The starting design is an antibody Fv that sits against a mostly helical patch of a bacterial DUF86 domain-containing protein. All the structures here are computer models, so take every effect on binding as a prediction.

Here is the target: MSSKPRKWKFRLRHVLEAIDRIEAYTSGLTVDQMAADRQRLDAVVWNLTVIGEAVRHIPDTVVSSYPEVPWSQMRGIRNRIVHEYDRLDTDIIWNVVQNELPPLIPVLQRILLEAAE

And here is the starting Fv: VH: DVQLQESGPSLVKPSQTLSLTCSVTGDSDDDDLWSWIRKFPGNRLEYMGYVFYDESKSYNPSLKSRISITRDTSKNQYYLDLNSVTTEDTATYYCANSDIRYWGQGTLVTVSA VL: DIVLTQSPATLSVTPGNSVSLSCRASQSVYDLLHWYQQKSHESPRLLIKFASTLDSGIPSRFSGSGSGTDFTLSINSVETEDFGMYFCQQNLKRNPTFGGGTKLEIK

The two are predicted to dock like this:
Amino acid sequence: MSSKPRKWKFRLRHVLEAIDRIEAYTSGLTVDQMAADRQRLDAVVWNLTVIGEAVRHIPDTVVSSYPEVPWSQMRGIRNRIVHEYDRLDTDIIWNVVQNELPPLIPVLQRILLEAAE
Amino acid sequence: DVQLQESGPSLVKPSQTLSLTCSVTGDSDDDDLWSWIRKFPGNRLEYMGYVFYDESKSYNPSLKSRISITRDTSKNQYYLDLNSVTTEDTATYYCANSDIRYWGQGTLVTVSA
Amino acid sequence: DIVLTQSPATLSVTPGNSVSLSCRASQSVYDLLHWYQQKSHESPRLLIKFASTLDSGIPSRFSGSGSGTDFTLSINSVETEDFGMYFCQQNLKRNPTFGGGTKLEIK
């Protein structure tokens, strides 16, 4: 039995919850439909920032133990989705939602299950 | 080691609230997830939901308006409240932790008039 | 929800023979599929995690295989203490689900 894990697992749970909410908000839509509903778009963007903030609190020891996770891209989500003059880039947001977030689910779940041991 | 024990009534009338307690003893992970799971007659298992040590929660959508899972860290206890029960809620109820690795003994709750 | 379908529902076997139990998922769960055993009057016990990894203390006659949607639990040379219920469980998403179970009973 390894030493007791540091308090960071709830941060990964928050990432998984945010991904789940984003999927619920965007399921069955096109990028244009997501972008046209400002309340929905704001909710998606908020959850993307939740992901970035949660990852900033993951210890470096965990980050280096799981190099297959794109930690720096996740921490930098807010900068990636905003253009100059603080305009949202809805095409980048859509790509993150559709292509970058789903593959994270099984990887993060594995980390949590392995750490419980 | 962590040990979990469910307690509460074994018989509940329809329309009442089913309330159960999970008492945790032993060396538990501070950053752990605490769940409730039930097994119906006929052996079907249903995950009901969890509470995290930071009070974040997630509930099975089929139960969302009826279920509440809470904790009392001073007593090292976790609670299940299931409102407006019917005979279909008759089941053996288990608490579990560590992503469903450690299970309590289970407690049979019968809902009948 | 991700539906897990276990087959057969009941499997009768003479001790010493080998068996395989099936679990199929309605969508890919990668290798996030776990197997539990529940004997009469006991709580469920984790046997296999991540489709194929034996949990600590589990006899080597148990093994698991599969990924994606099709998974198998195998018991080589069934012993009398192995009779009971077997469940698969997936935790790809926050709402884990269980299969309907396979009852392993003496023939």

HC and LC mark the binder's heavy and light chains, each numbered sequentially rather than by an antibody scheme. Residues without a chain label belong to the target.

The HC covers the stretch from K4 to E17, with an acidic CDR-H1 beside its lysines and CDR-H2 against F10, R13 and H14. CDR-H3 reaches across to L113 and E117. The LC lies mainly along I105 to E117, while CDR-L3 also meets D20 and E23. Each trial mutates the best design so far, our baseline.

## Trial 1: HC 52 and 101

For HC F52N with HC R101Q, the predicted affinity flag points up. In CDR-H2, the phenylalanine lies against K9, F10 and R13. Asparagine keeps the latter two and adds hydrogen bonds to R13 and E17, plausibly a better match for these charged neighbors. In CDR-H3, glutamine trades a salt bridge with E117 for contact with L113. We can't divide the credit, and both mutations enter the baseline.

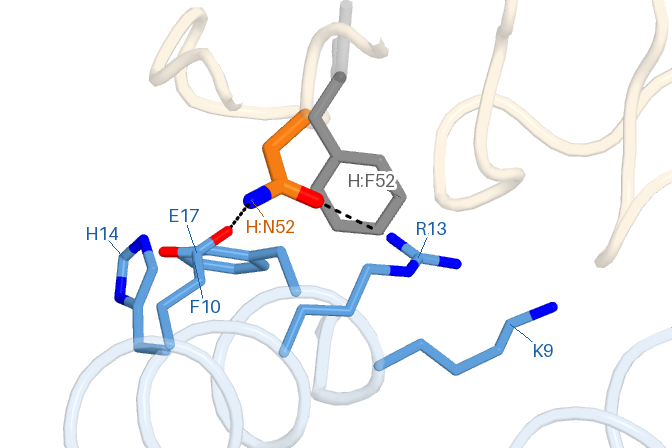
HC F52N beside K9, F10, R13, H14 and E17, with the old side chain gray, the new one orange and target residues blue. These views use one predicted model apiece and draw its polar contacts as dashes; a bond that most other predictions lack is treated as absent in the text.

## Trial 2: HC 33 and 58

We flag HC L33Y with HC S58Y as probably far looser than the baseline in the model. HC L33 rests on R13, and HC S58 only grazes E17. Two bulky rings may crowd this area, but the variant has no reliable pose to check.

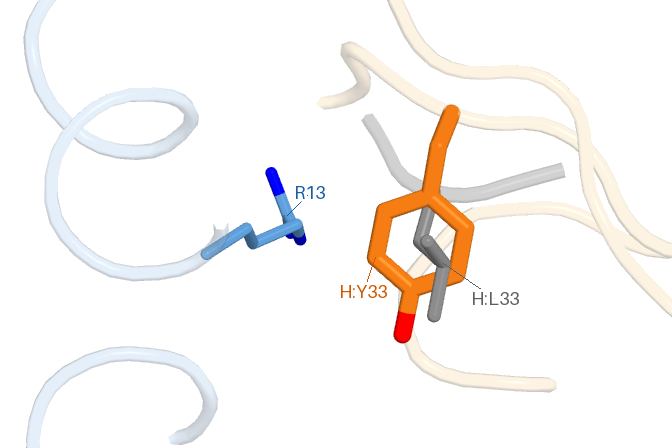
HC L33Y with target R13.

## Trial 3: HC 50

When you put HC Y50K into the binder, predicted affinity falls sharply. This CDR-H2 tyrosine hydrogen-bonds to E17. Lysine could in principle pair with that glutamate, yet the model cannot place the variant with confidence. Perhaps the ring is needed, or a positive charge sits badly so near R13.

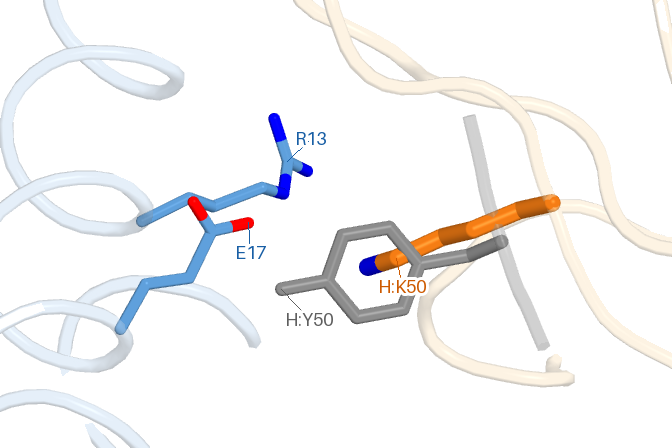
HC Y50K with R13 and E17.

## Trial 4: HC 58

For HC S58Y alone, the predicted affinity flag stays flat. The serine hardly reaches E17, and the tyrosine finds no lasting partner, so we keep serine. Since this ring is tolerated, suspicion for trial 2 falls on HC L33Y, alone or in combination.

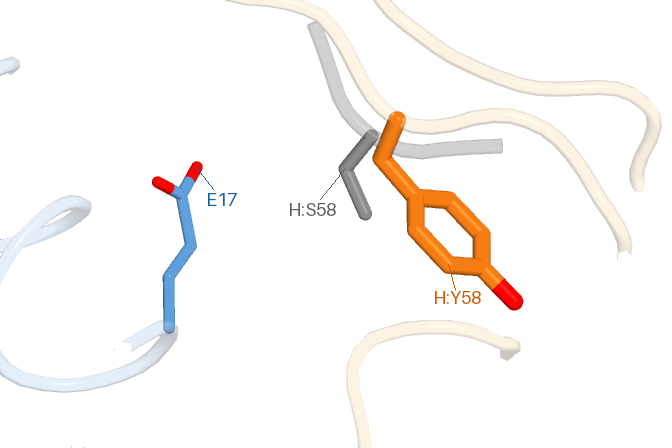
HC S58Y with target E17.

## Trial 5: HC 31 and LC 91

We flag HC D31G with LC N91E as likely looser than the baseline in the model. HC D31 touches K7 and K9, bonds to the backbone from W8 to F10, and forms a salt bridge with R13. Glycine retains only a backbone hydrogen bond to R13. LC 91 keeps its own backbone bond to Q109. Removing an acid from a basic patch is a plausible cost, though neither mutation is isolated.

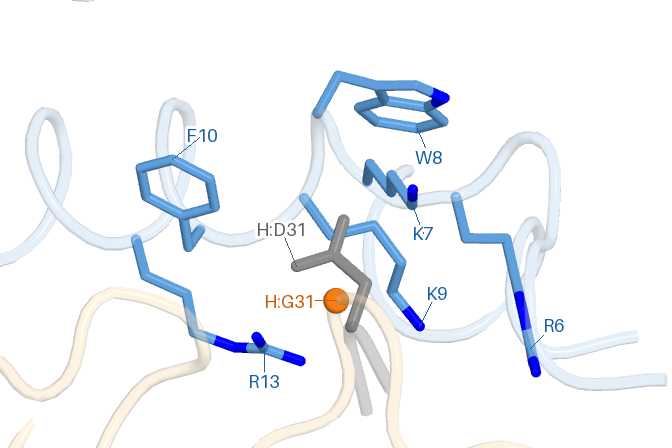
HC D31G with R6, K7, W8, K9, F10 and R13.

## Trial 6: HC 30 and LC 32

Put in HC D30Y and LC L32S, and predicted affinity drops steeply. HC 30 goes from brushing K7 to a backbone hydrogen bond with R13. In CDR-L1, serine hydrogen-bonds to Q109 but gives up leucine's packing against P106 and Q109. The binder shifts, and CDR-H1 loses contacts with K7, W8 and K9. The new hydrogen bonds apparently don't compensate.

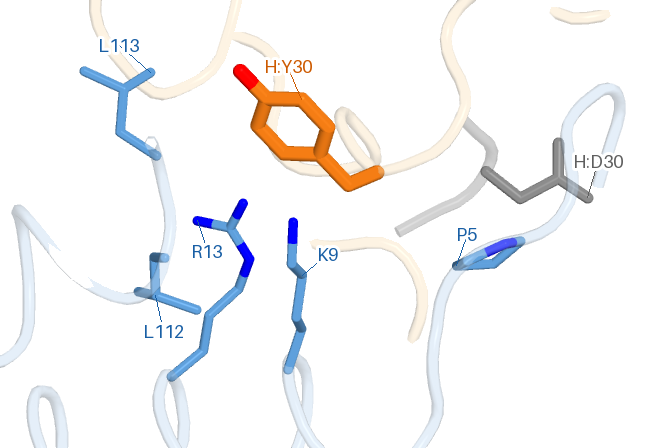
HC D30Y with P5, K9, R13, L112 and L113, the old binder overlaid on the new pose.

## Trial 7: LC 32 and 49

For LC L32E with LC K49S, the predicted affinity flag points far down. LC L32 covers P106 and Q109, while LC K49, in the framework, leans on L113. No dependable pose emerges. A charge beside proline and a shorter side chain beside leucine could each cost nonpolar contact.

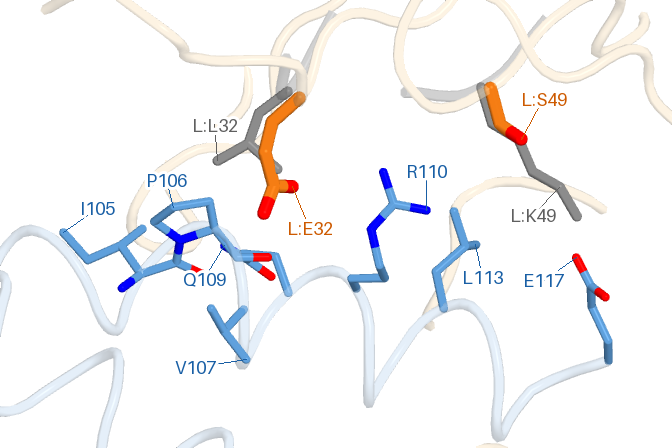
LC L32E and LC K49S, overlaid on the earlier pose, with I105, P106, V107, Q109, R110, L113 and E117.

## Trial 8: HC 99

We flag HC D99T as probably indistinguishable from the baseline in predicted binding. Threonine meets L113 just as aspartate does, suggesting this contact doesn't need a charge. CDR-H1 swaps some contacts around K7 to K9 for others, including a salt bridge from HC D32 to R13. The baseline stays.

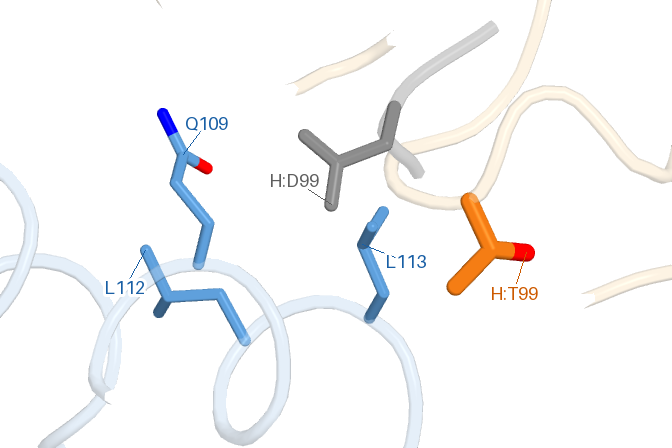
HC D99T with Q109, L112 and L113.

## Trial 9: HC 52 and LC 30

With HC N52T and LC Y30R in the binder, predicted affinity falls. Threonine holds none of asparagine's contacts with F10, R13 and E17, and the pose moves. Arginine at LC 30 still lies against P106, as tyrosine does. The contacts point toward HC 52, where a branched side chain may fit poorly, but the arginine could contribute too.

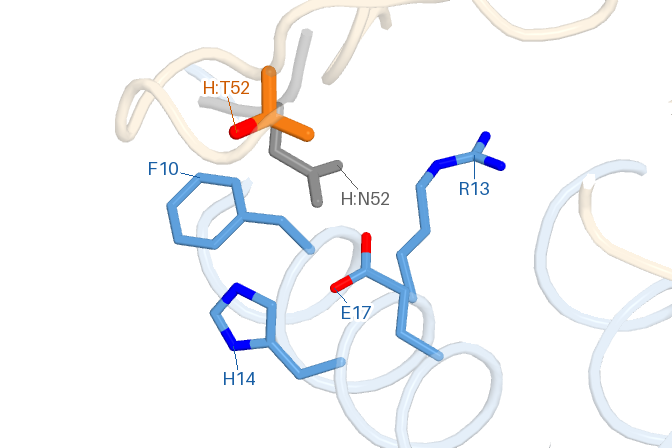
HC N52T with F10, R13, H14 and E17.

## Trial 10: HC 56 and LC 49

For HC S56T with LC K49H, the predicted affinity flag is sharply down. HC S56 hydrogen-bonds to H14, and LC K49 touches L113. Both replacements change the shape at a contact, but without a trustworthy pose we can't say which matters.

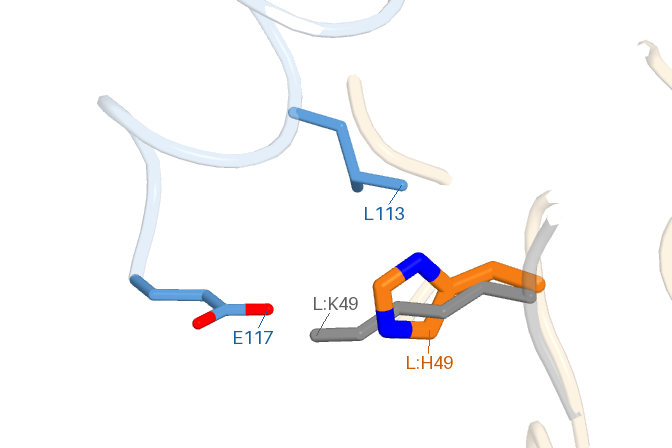
LC K49H, overlaid on the earlier pose, with L113 and E117.

## Trial 11: HC 54

We flag HC D54N as likely much looser than the baseline in the model. The hydrogen bond to H14 survives, but packing against F10 goes, and nearby HC N52 loses its packing against F10 and R13. The two side chains are almost the same size, so the negative charge probably helps seat CDR-H2 on this basic surface.

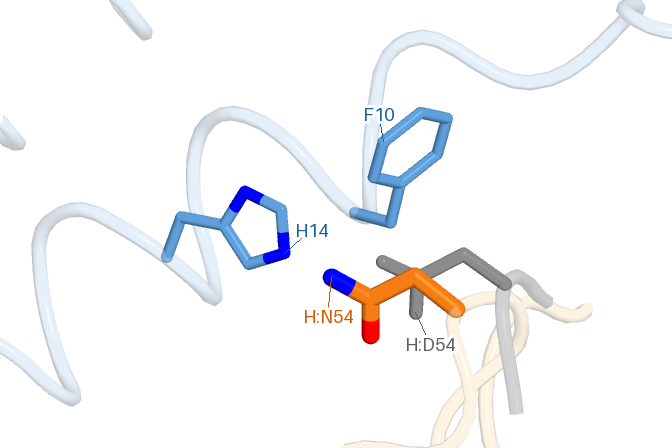
HC D54N with F10 and H14.

## Trial 12: HC 52

When you put HC N52D into the binder, predicted affinity rises. Aspartate keeps the packing against F10 and R13, and a salt bridge with R13 replaces the hydrogen bonds to R13 and E17. Adding charge without changing shape seems to suit that arginine, even though CDR-H1 sheds some contacts. This is our new baseline.

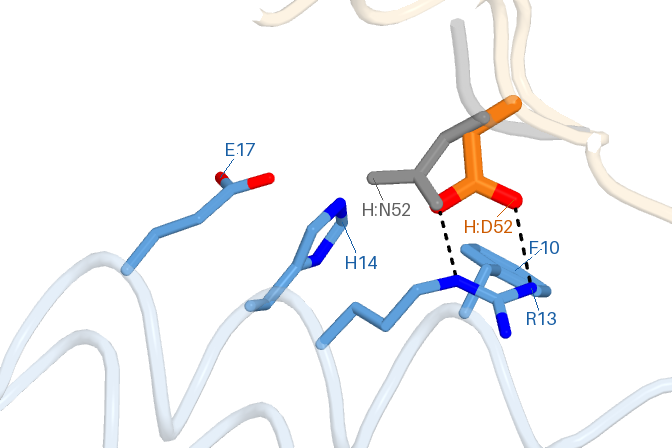
HC N52D with F10, R13, H14 and E17.

## Trial 13: HC 99 and LC 94

For HC D99E with LC R94T, the predicted affinity flag points steeply down. The longer glutamate touches L112 and A116 as well as L113. In CDR-L3, threonine lies against L16, E17 and D20 and hydrogen-bonds to D20, but arginine's salt bridge with D20 is gone. Losing a positive charge beside two acids may be the cost, though the pair leaves that uncertain.

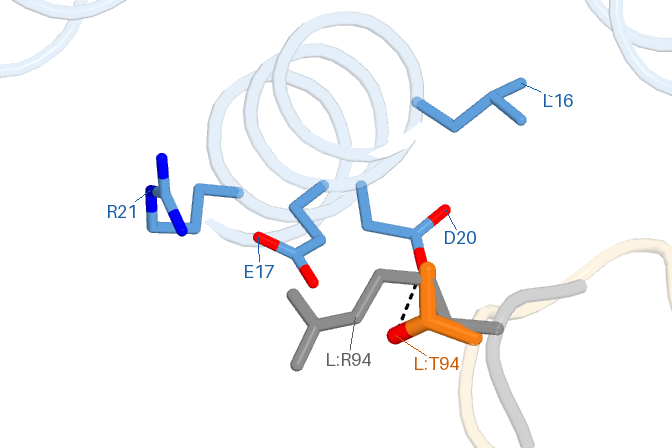
LC R94T with L16, E17, D20 and R21.

## Trial 14: HC 33 and 99

We flag HC L33A with HC D99E as probably tighter than the baseline in the model. Alanine still touches R13, and this time the glutamate forms a salt bridge with R13 while lying against L112 and L113. HC Y50 also settles against R13, and HC S58 bonds to E17.

Perhaps trimming the leucine makes room for the glutamate to reach the arginine. That would fit trial 13, where the leucine is present and this bridge is absent. Neither mutation is tested alone, and we carry both forward.

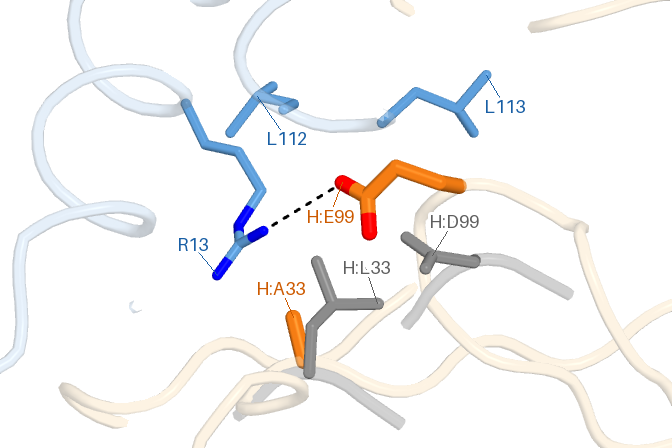
HC D99E and HC L33A with R13, L112 and L113.

## Trial 15: HC 98 and LC 50

Put in HC S98G and LC F50I, and predicted affinity holds. Glycine drops serine's hydrogen bond to R13. In CDR-L2, isoleucine keeps phenylalanine's contacts with R110 and L113 and exchanges Q109 for E114. Unless the effects cancel, neither that bond nor the ring seems essential. We keep the baseline.

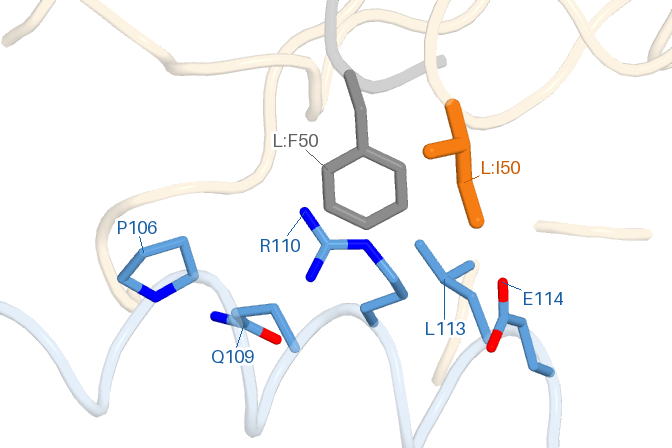
LC F50I with P106, Q109, R110, L113 and E114.

## Trial 16: HC 98 and LC 50

For HC S98E with LC F50Y, the predicted affinity flag is far down, and the binder changes pose. HC 98 leaves R13 and ends up near the like charge of E53. LC 50 leaves Q109, R110 and L113 for R21. A larger, charged side chain or an added hydroxyl may be incompatible with the earlier fit, and we can't separate the two.

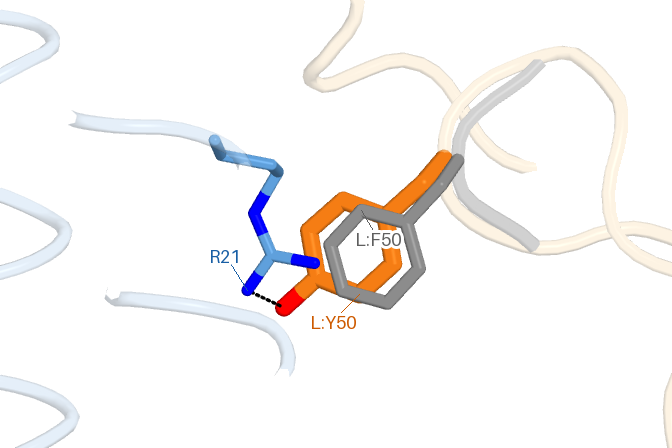
LC F50Y with R21, the old binder overlaid on the new pose.

## Trial 17: HC 52 and LC 91

We flag HC D52E with LC N91S as likely looser than the baseline in the model. Glutamate preserves the packing against F10 and R13 and the salt bridge with R13. Serine preserves the backbone bond to Q109. CDR-H1 even gains salt bridges with K9, so the contacts don't explain the decline.

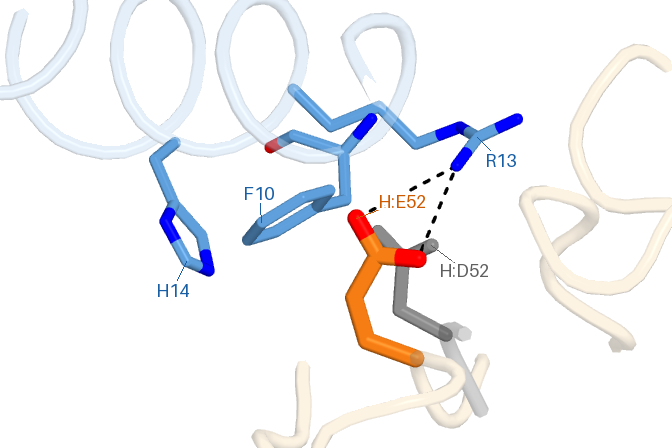
HC D52E with F10, R13 and H14.

## Trial 18: HC 52 and LC 91

When you put HC D52N and LC N91G into the binder, predicted affinity holds. Asparagine replaces the salt bridge with hydrogen bonds to R13 and the F10 backbone, and glycine still bonds to Q109 through its backbone. Aspartate's advantage from trial 12 may be smaller now that HC E99 also pairs with R13, or the glycine may offset its loss. The baseline stands.

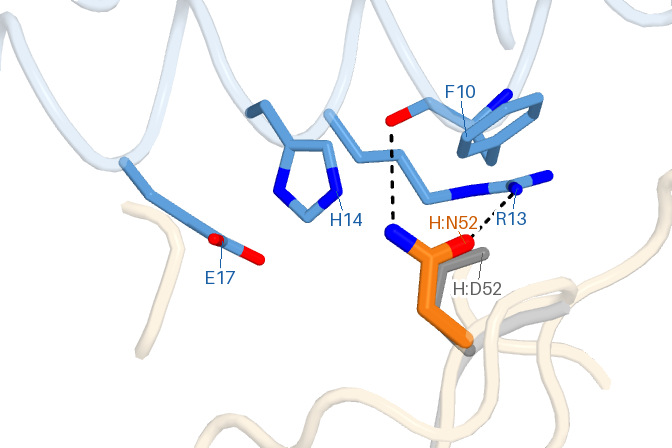
HC D52N with F10, R13, H14 and E17.

## What the target wants

The best design is the one from trial 14: VH: DVQLQESGPSLVKPSQTLSLTCSVTGDSDDDDAWSWIRKFPGNRLEYMGYVDYDESKSYNPSLKSRISITRDTSKNQYYLDLNSVTTEDTATYYCANSEIQYWGQGTLVTVSA VL: DIVLTQSPATLSVTPGNSVSLSCRASQSVYDLLHWYQQKSHESPRLLIKFASTLDSGIPSRFSGSGSGTDFTLSINSVETEDFGMYFCQQNLKRNPTFGGGTKLEIK

It differs from the start by HC L33A, F52D, D99E and R101Q, with the LC unchanged. It is predicted to bind far better, and its interface is modeled with confidence.

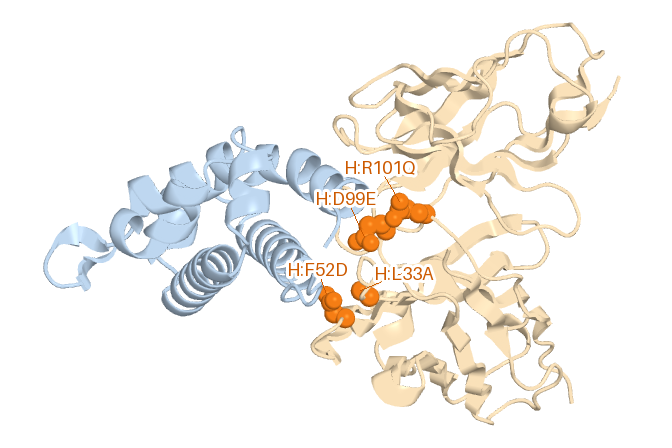
The whole final complex, with the target pale blue, the binder pale orange and side chains that differ from the start as orange spheres.

The predictions favor an interface built around R13, with salt bridges from HC D32, D52 and E99 and a small alanine at HC 33. HC 52 does best with a short aspartate or asparagine lying against F10. The clearest single-residue preferences are aspartate at HC 54, beside F10 and H14, and tyrosine over lysine at HC 50, beside R13 and E17.

On the other helix, the predictions favor nonpolar contact with P106 and L113, supplied by LC L32 and F50, the stem of LC K49 and HC Q101. LC R94 provides a positive charge near E17 and D20. These preferences are less certain because they come from paired mutations. LC 91 reaches Q109 through its backbone with every side chain tried.

The models argue against neutralizing HC 54 or putting lysine at HC 50 and, more tentatively, against bulk at HC 33, polar residues at LC 32 and removing the charge at LC 94. Above all, they favor well-placed acids around R13 with the surrounding packing intact.